The target is a uridine kinase from Microbacteriaceae: MQSRDLIDHISGRSRDSARPVVVGVSGYCGSGKSTLARELVAALPGAVRMRGDDFLDPARSHVRSTDWDGVDRSRLVASVIEPFRERRPSEFRRYDWSARALGDPESLPVADVLVVDLIGLFHPEVVPLLDVAVWCDVDLDTAATRGMDRDRKLGRTHESLWRDVWIPNEIDFSNGFDPRRSATVLYESLGER

The starting design is a 63-residue minibinder: PLFTPEEQARVDQLKKEIAELDQMFKNNDYPPGVDEADEAIEALFNLSELRQITERARRRNGQ

The predicted pose of the binder on its target:
Amino acid sequence: MQSRDLIDHISGRSRDSARPVVVGVSGYCGSGKSTLARELVAALPGAVRMRGDDFLDPARSHVRSTDWDGVDRSRLVASVIEPFRERRPSEFRRYDWSARALGDPESLPVADVLVVDLIGLFHPEVVPLLDVAVWCDVDLDTAATRGMDRDRKLGRTHESLWRDVWIPNEIDFSNGFDPRRSATVLYESLGER
Amino acid sequence: PLFTPEEQARVDQLKKEIAELDQMFKNNDYPPGVDEADEAIEALFNLSELRQITERARRRNGQ
Repeated sequence: MQSRDLIDHISGRSRDSARPVVVGVSGYCGSGKSTLARELVAALPGAVRMRGDDFLDPARSHVRSTDWDGVDRSRLVASVIEPFRERRPSEFRRYDWSARALGDPESLPVADVLVVDLIGLFHPEVVPLLDVAVWCDVDLDTAATRGMDRDRKLGRTHESLWRDVWIPNEIDFSNGFDPRRSATVLYESLGER
Repeated sequence: PLFTPEEQARVDQLKKEIAELDQMFKNNDYPPGVDEADEAIEALFNLSELRQITERARRRNGQ
């Protein structure tokens, strides 16, 4: 499914429901999740985006983990997704990367559609709360190659972190939870045009 | 001093890069064509290196 069809799908779901719609956008590192999330919000009236990367714990998200628990899914669910689904006021805190700590409290704007983009999002604690689960369908080898090629072009030497941390974390998460299979929509970033 | 001169220079550079990436995140202000998830990954890599340098220096000094 490409972006136009996906936009129509979400728009139809929102019109047919009086309840708030939660859209989760996930995929491997380098798969284009944030680009898609911005496109969805720009095209959907009454939509708001939660940047899931603000919930990456700077103390844990760059270390090996079989369930990728450095992705703070439980705080994202409790402070953002659940309140949004129930039209309750939210109070959430983003990670402040420089301070390596949670920042000041914020509120989510009132909206009918929430788009959350995040690695490791399609975990059993999140998937049941998503009305639409969108997987950016780029395989791990392709996504990792894109990330490492981009690092090289920018003069960044992170190959060991890709090899020893990020790729193994993605493999273990895929083996443990099968996030692609949890998706209601497989999104193809390679649209003609 | 905790760090050697070479370590201190690398630490200062890593902190500067982390702060610049964090500011782009807070302002939602990225160069055209930049994927913000890739920049989040860069911040995490810099934090990992900063931690490794700091831990090595503390062990060398008996901390």

The target site includes a glycine-rich loop leading into K33 and S34, charged residues such as R51, D54 and R156, and the aromatic W97 and W166. All structures and shifts in binding here are computed, and none is confirmed experimentally.

Each variant is built from, and compared with, the best design so far, called the reference. Positions belong to the binder, while names such as K33 denote target residues.

What happens with I to M at position 18, D to P at 22 and E to Q at 39? The starting design has no reliable placement on the target, so their contacts are unknown.

Prediction: The variant scores below the reference and remains unplaced. Proline may disturb the first helix.

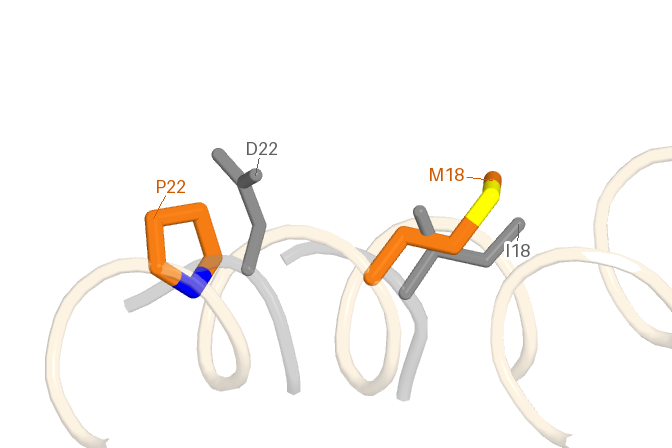
Positions 18 (I to M) and 22 (D to P), overlaid with old side chains gray and new ones orange; target residues, otherwise blue, are too distant to appear. Dashes in these pictures mark polar contacts in a single prediction; the text goes by what most predictions agree on, which may be fewer bonds.

What about A to L at position 19, L to V at 44 and L to R at 47, all helical and without known partners?

Prediction: Computed binding goes down, with no dependable contacts to explain why.

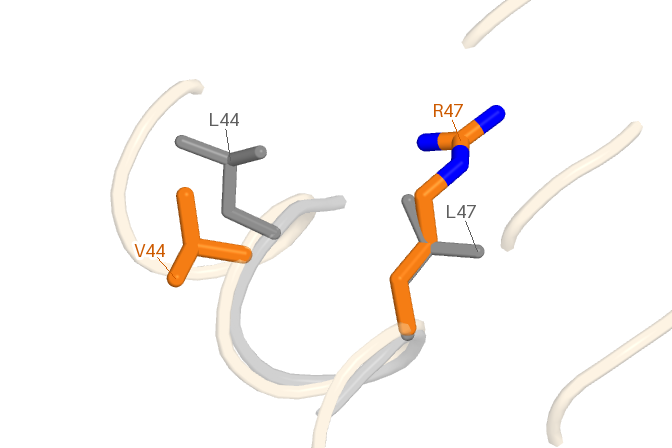
Positions 44 (L to V) and 47 (L to R), overlaid, with no target residue nearby.

Does shortening an acid in the second helix, E to D at position 36, matter?

Prediction: The score is essentially level and the placement still uncertain, so the reference stays.

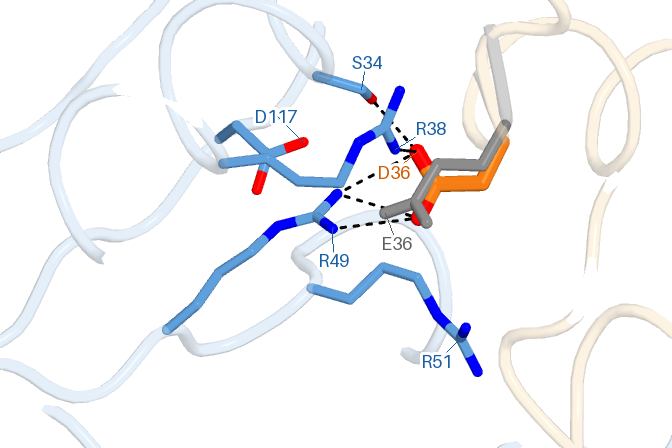
E to D at position 36, near S34, R38 and R49.

How does D to E at position 22 fare alongside E to P at 36, one change in each helix?

Prediction: The pair is inferior by the score. No trustworthy complex emerges to suggest a cause.

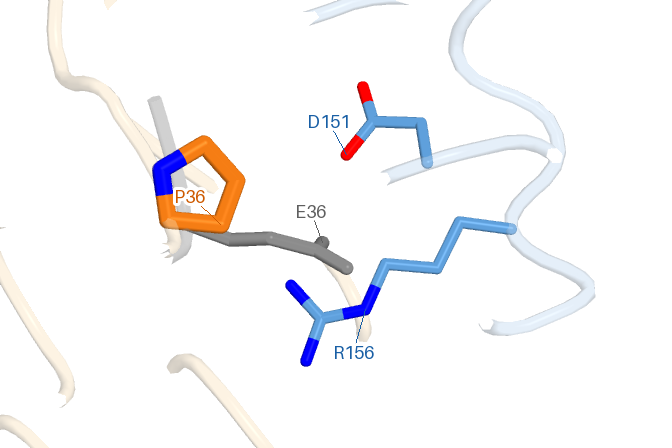
E to P at position 36, overlaid, with D151 and R156.

And if D to E at position 22 comes with E to N at 39 and F to H at 45?

Prediction: This variant scores below the reference, again without an interface to interpret.

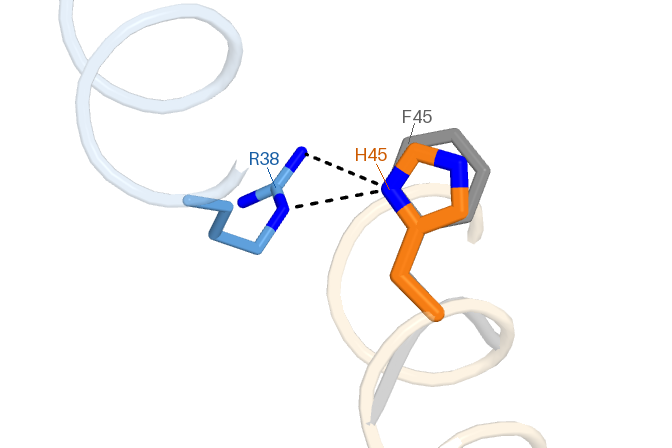
F to H at position 45, overlaid, with R38.

What follows from F to Y at position 25 in the first helix, V to L at 34 in the connecting loop and E to M at 42 in the second helix?

Prediction: Computed binding goes up sharply, and this becomes the reference. The binder now has a defined placement. Its tyrosine lies against R51 and W97 and hydrogen-bonds to D54 and the Y95 backbone. The leucine meets R150 and L154, while the methionine rests among D151, R156, H158 and W166. A new hydroxyl and added nonpolar surface plausibly work together.

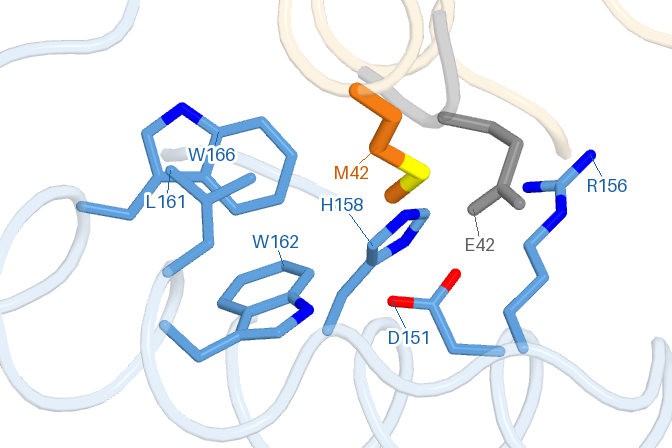
E to M at position 42, among D151, R156, H158 and W166.

Suppose those two packing residues revert, L to V at position 34 and M to E at 42?

Prediction: The predicted effect is negative. Valine finds no steady partner, glutamate pairs with R156 and H158 but lacks the W166 contact, and the binder shifts. The leucine and methionine together seem to seat it better. Yet this variant differs from the start only by the tyrosine, which therefore suffices for a defined placement.

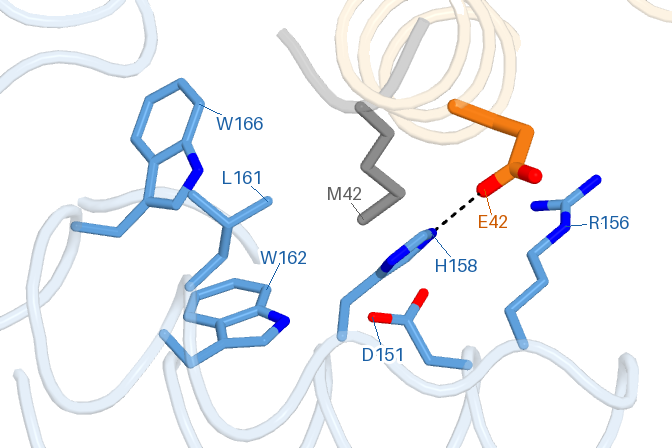
M to E at position 42, with R156, H158 and W166.

What of D to S at position 35 with L to F at 47? The loop aspartate hydrogen-bonds to the backbone from G30 to S34 and forms a salt bridge with K33; the leucine touches R100.

Prediction: The variant comes out far behind in the prediction and cannot be placed reliably. Losing the aspartate's network is a likely cause, though the phenylalanine may contribute.

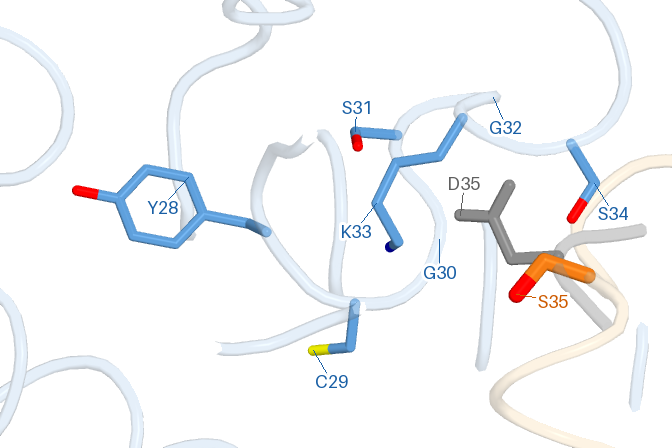
D to S at position 35, overlaid on the earlier placement beside Y28 through S34.

How about D to E at position 35, in that same network, with D to G at 22, whose aspartate bonds to S98 near the like-charged D96?

Prediction: Computed binding goes down steeply, and the placement becomes uncertain. Glutamate may be too long for the target's loop, or glycine may loosen the binder's helix.

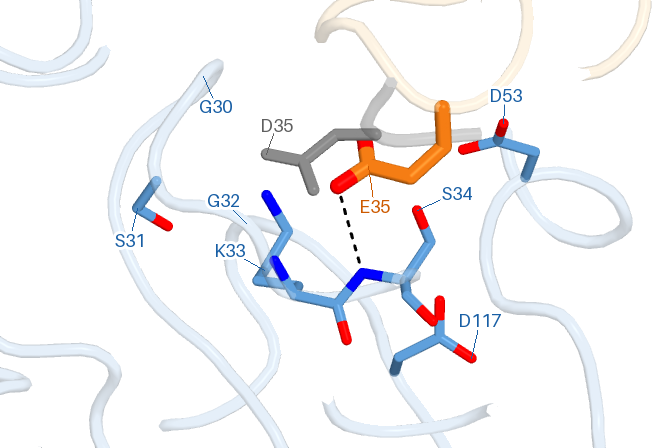
D to E at position 35, beside G30 through S34.

What does F to N at position 45 do, where the ring leans on L161 from the second helix?

Prediction: The variant is superior by the score and becomes the reference. Asparagine keeps L161 and adds H62, which position 48 now touches too. A small polar group may suit this spot better than a bulky ring.

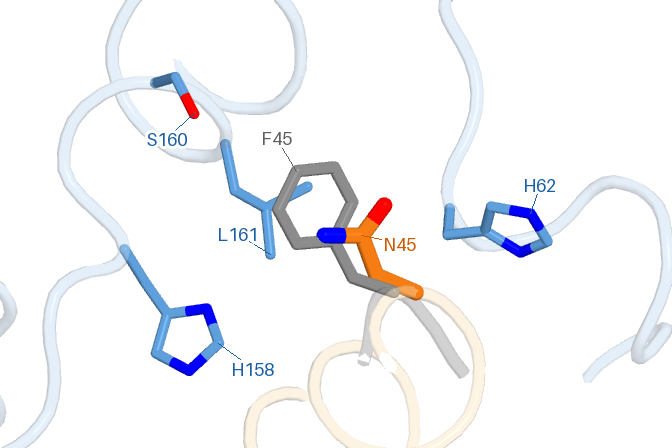
F to N at position 45, near H62 and L161.

Where do N to Q at position 28, A to L at 40 and N to H at 45 lead? Position 28 contacts R51, 40 contacts W97, and 45 contacts H62 and L161.

Prediction: The variant scores below the reference. Leucine additionally reaches D53 and L56, but glutamine only grazes R51, histidine loses H62, and position 25 loses its backbone bond to R51. These losses apparently outweigh the extra packing.

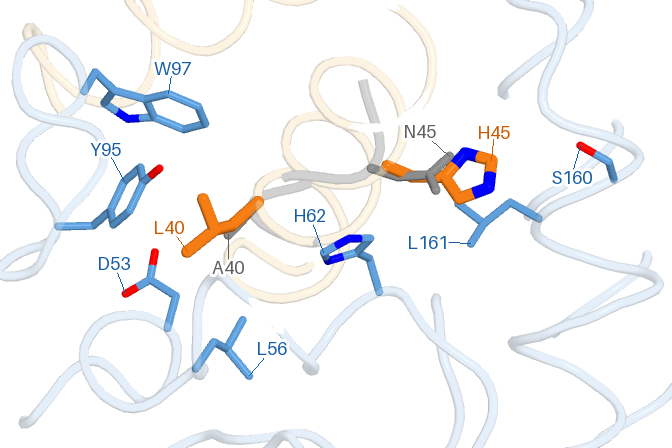
Positions 40 (A to L) and 45 (N to H), with D53, L56, H62, W97 and L161.

What comes of D to E at position 38 and N to D at 46, both in the second helix? The former touches C29 and W166 and bonds to K33 and the G30 backbone; the latter just brushes H158.

Prediction: The predicted effect is positive, and both changes carry forward. Glutamate preserves the contacts at 38, while the new aspartate hydrogen-bonds to H158. Position 28 also gains hydrogen bonds to R38. These added bonds may explain the gain, but neither change is tested alone.

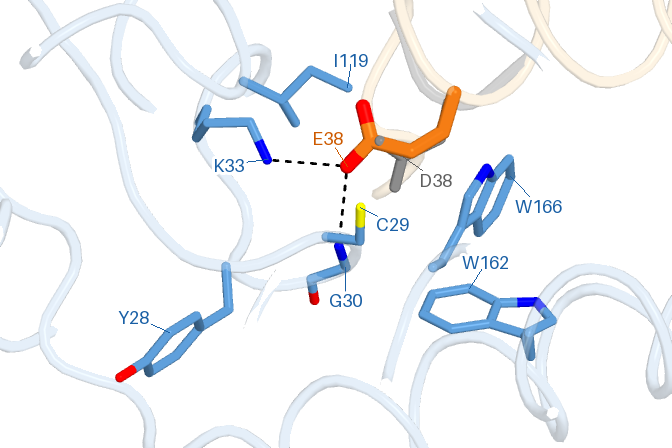
D to E at position 38, with C29, G30, K33 and W166.

What does D to S at position 35 do by itself, given the aspartate's bonds along G30 to S34?

Prediction: Computed binding goes down. Serine bonds only to S34, and the K33 salt bridge disappears. Such glycine-rich loops typically cradle phosphate, so a carboxylate probably fits where a neutral hydroxyl is a poor substitute.

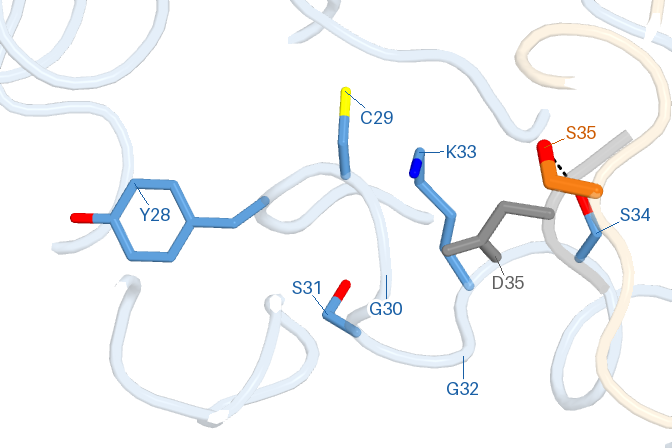
D to S at position 35, beside Y28 through S34.

How do D to M at position 22 and S to Q at 48 fare, replacing helical residues that touch W97 and H62, respectively?

Prediction: The variant is far inferior by the score, with no dependable placement. Longer side chains might crowd the interface, but there are no contacts to confirm it.

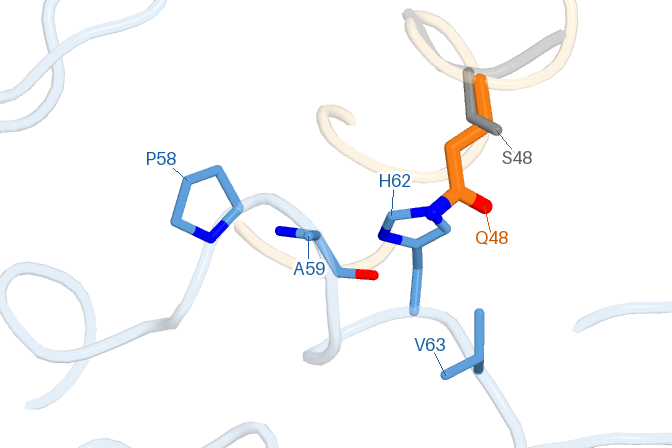
S to Q at position 48, overlaid on the earlier placement near P58 and H62.

What about D to W at position 22, beside W97, with A to W at 37, which sits against D53?

Prediction: The predicted effect is strongly negative, and the binder's location becomes unclear. Tryptophan may not fit the alanine's space, although either change could be responsible.

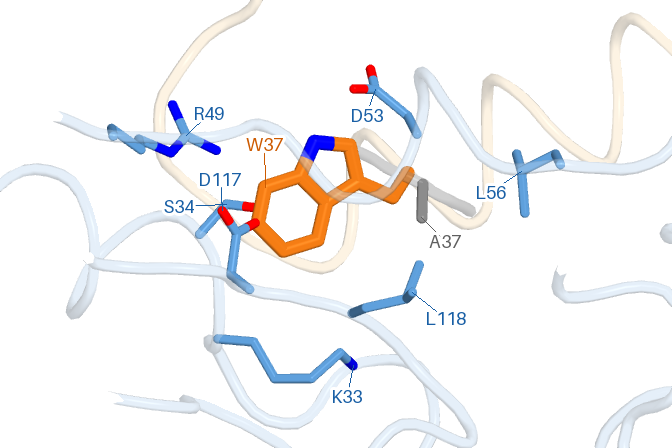
A to W at position 37, overlaid on the earlier placement near K33, D53 and L56.

Suppose we take N to S at position 28, D to F at 46 and L to I at 47? The asparagine bonds to R38 and R51, the aspartate bonds to H158, and the leucine now rests on W97.

Prediction: This scores far below the reference and yields no reliable complex. Removing polar contacts in separate parts of the interface is a plausible reason.

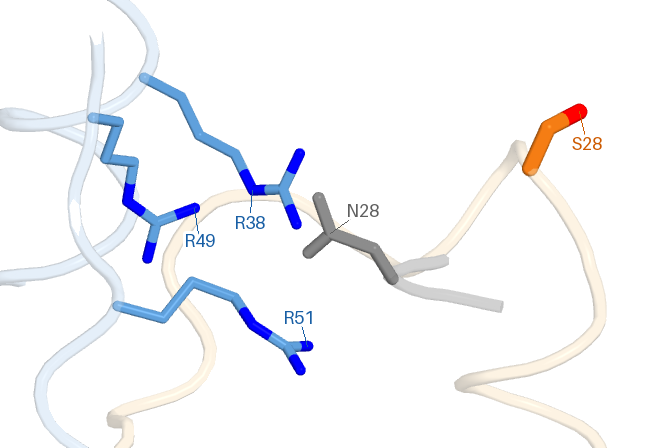
N to S at position 28, overlaid on the earlier placement with R38, R49 and R51.

What results from L to F at position 34, E to D at 38 and E to S at 39? Position 34 touches L154, 38 engages C29, G30, K33 and W166, and 39 pairs with R156 near the like-charged D151.

Prediction: The variant comes out far behind in the prediction. Phenylalanine reaches R150 as well as L154, but position 38 loses its salt bridge to K33 and position 39 its bridge to R156. Lost charge pairing probably matters, although aspartate at 38 reaches K33 in earlier designs, so length alone is no explanation.

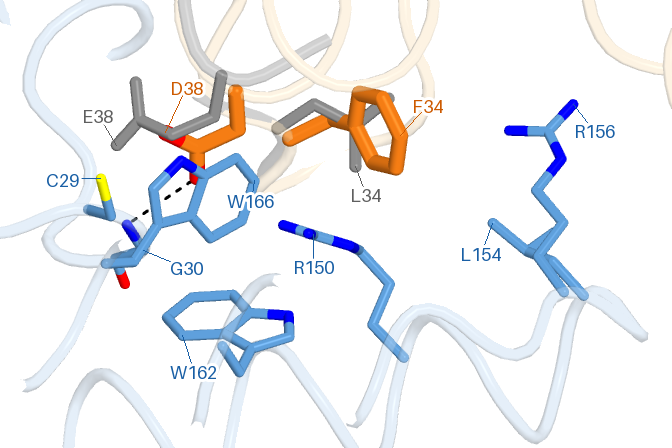
Positions 38 (E to D) and 34 (L to F), with C29, G30, R150, L154 and W166.

And K to N at position 26, M to E at 42 and L to Y at 44? The lysine skims R94, the methionine lies on H158 and W166, and the leucine meets P58 and W97.

Prediction: Computed binding goes down greatly, leaving no credible placement. A charge beside W166 or extra bulk near P58 could disrupt packing.

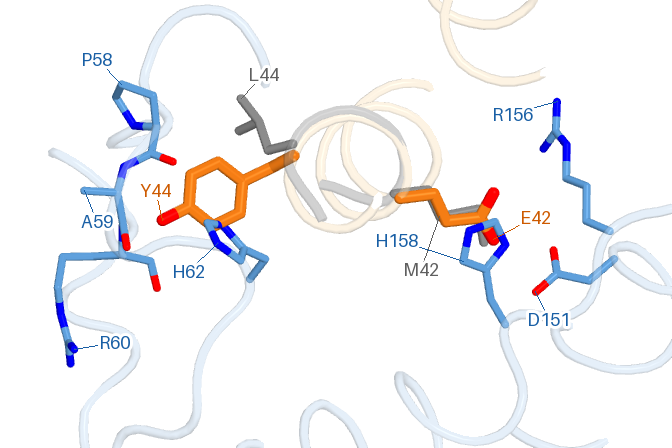
Positions 42 (M to E) and 44 (L to Y), overlaid on the earlier placement with P58, H62, R156 and H158.

The best design overall scores far above the start. It carries F to Y at position 25, V to L at 34, D to E at 38, E to M at 42, F to N at 45 and N to D at 46.

Its sequence is: PLFTPEEQARVDQLKKEIAELDQMYKNNDYPPGLDEAEEAIMALNDLSELRQITERARRRNGQ

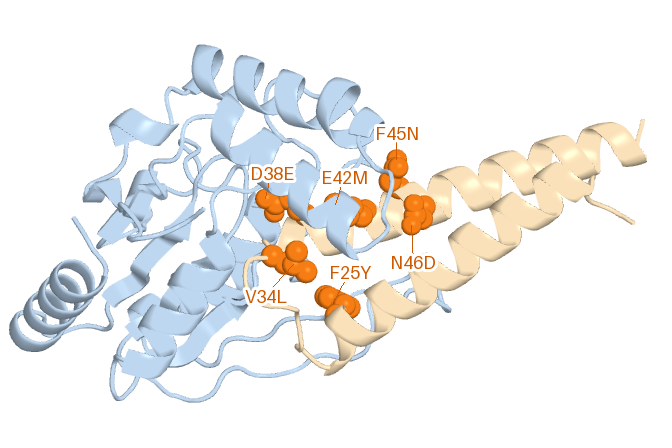
The final complex, with the target pale blue, the binder pale orange and side chains that differ from the start as orange spheres.

What, then, does this target want? The predictions favor acids at its glycine-rich loop and K33: aspartate at position 35, supported by an isolated change, and glutamate at 38. They favor tyrosine at 25, combining packing on R51 and W97 with hydrogen bonding, and nonpolar side chains at 34 and 42, against L154 and W166.

Around this core they prefer asparagine at 45. Evidence from combined changes also supports asparagine at 28 by R38 and R51, glutamate at 39 for R156, and aspartate at 46 for H158. They disfavor giving up the salt bridges and, less certainly, placing a charge at 42, bulk at 37, 44 or 48, or proline or glycine within the helices.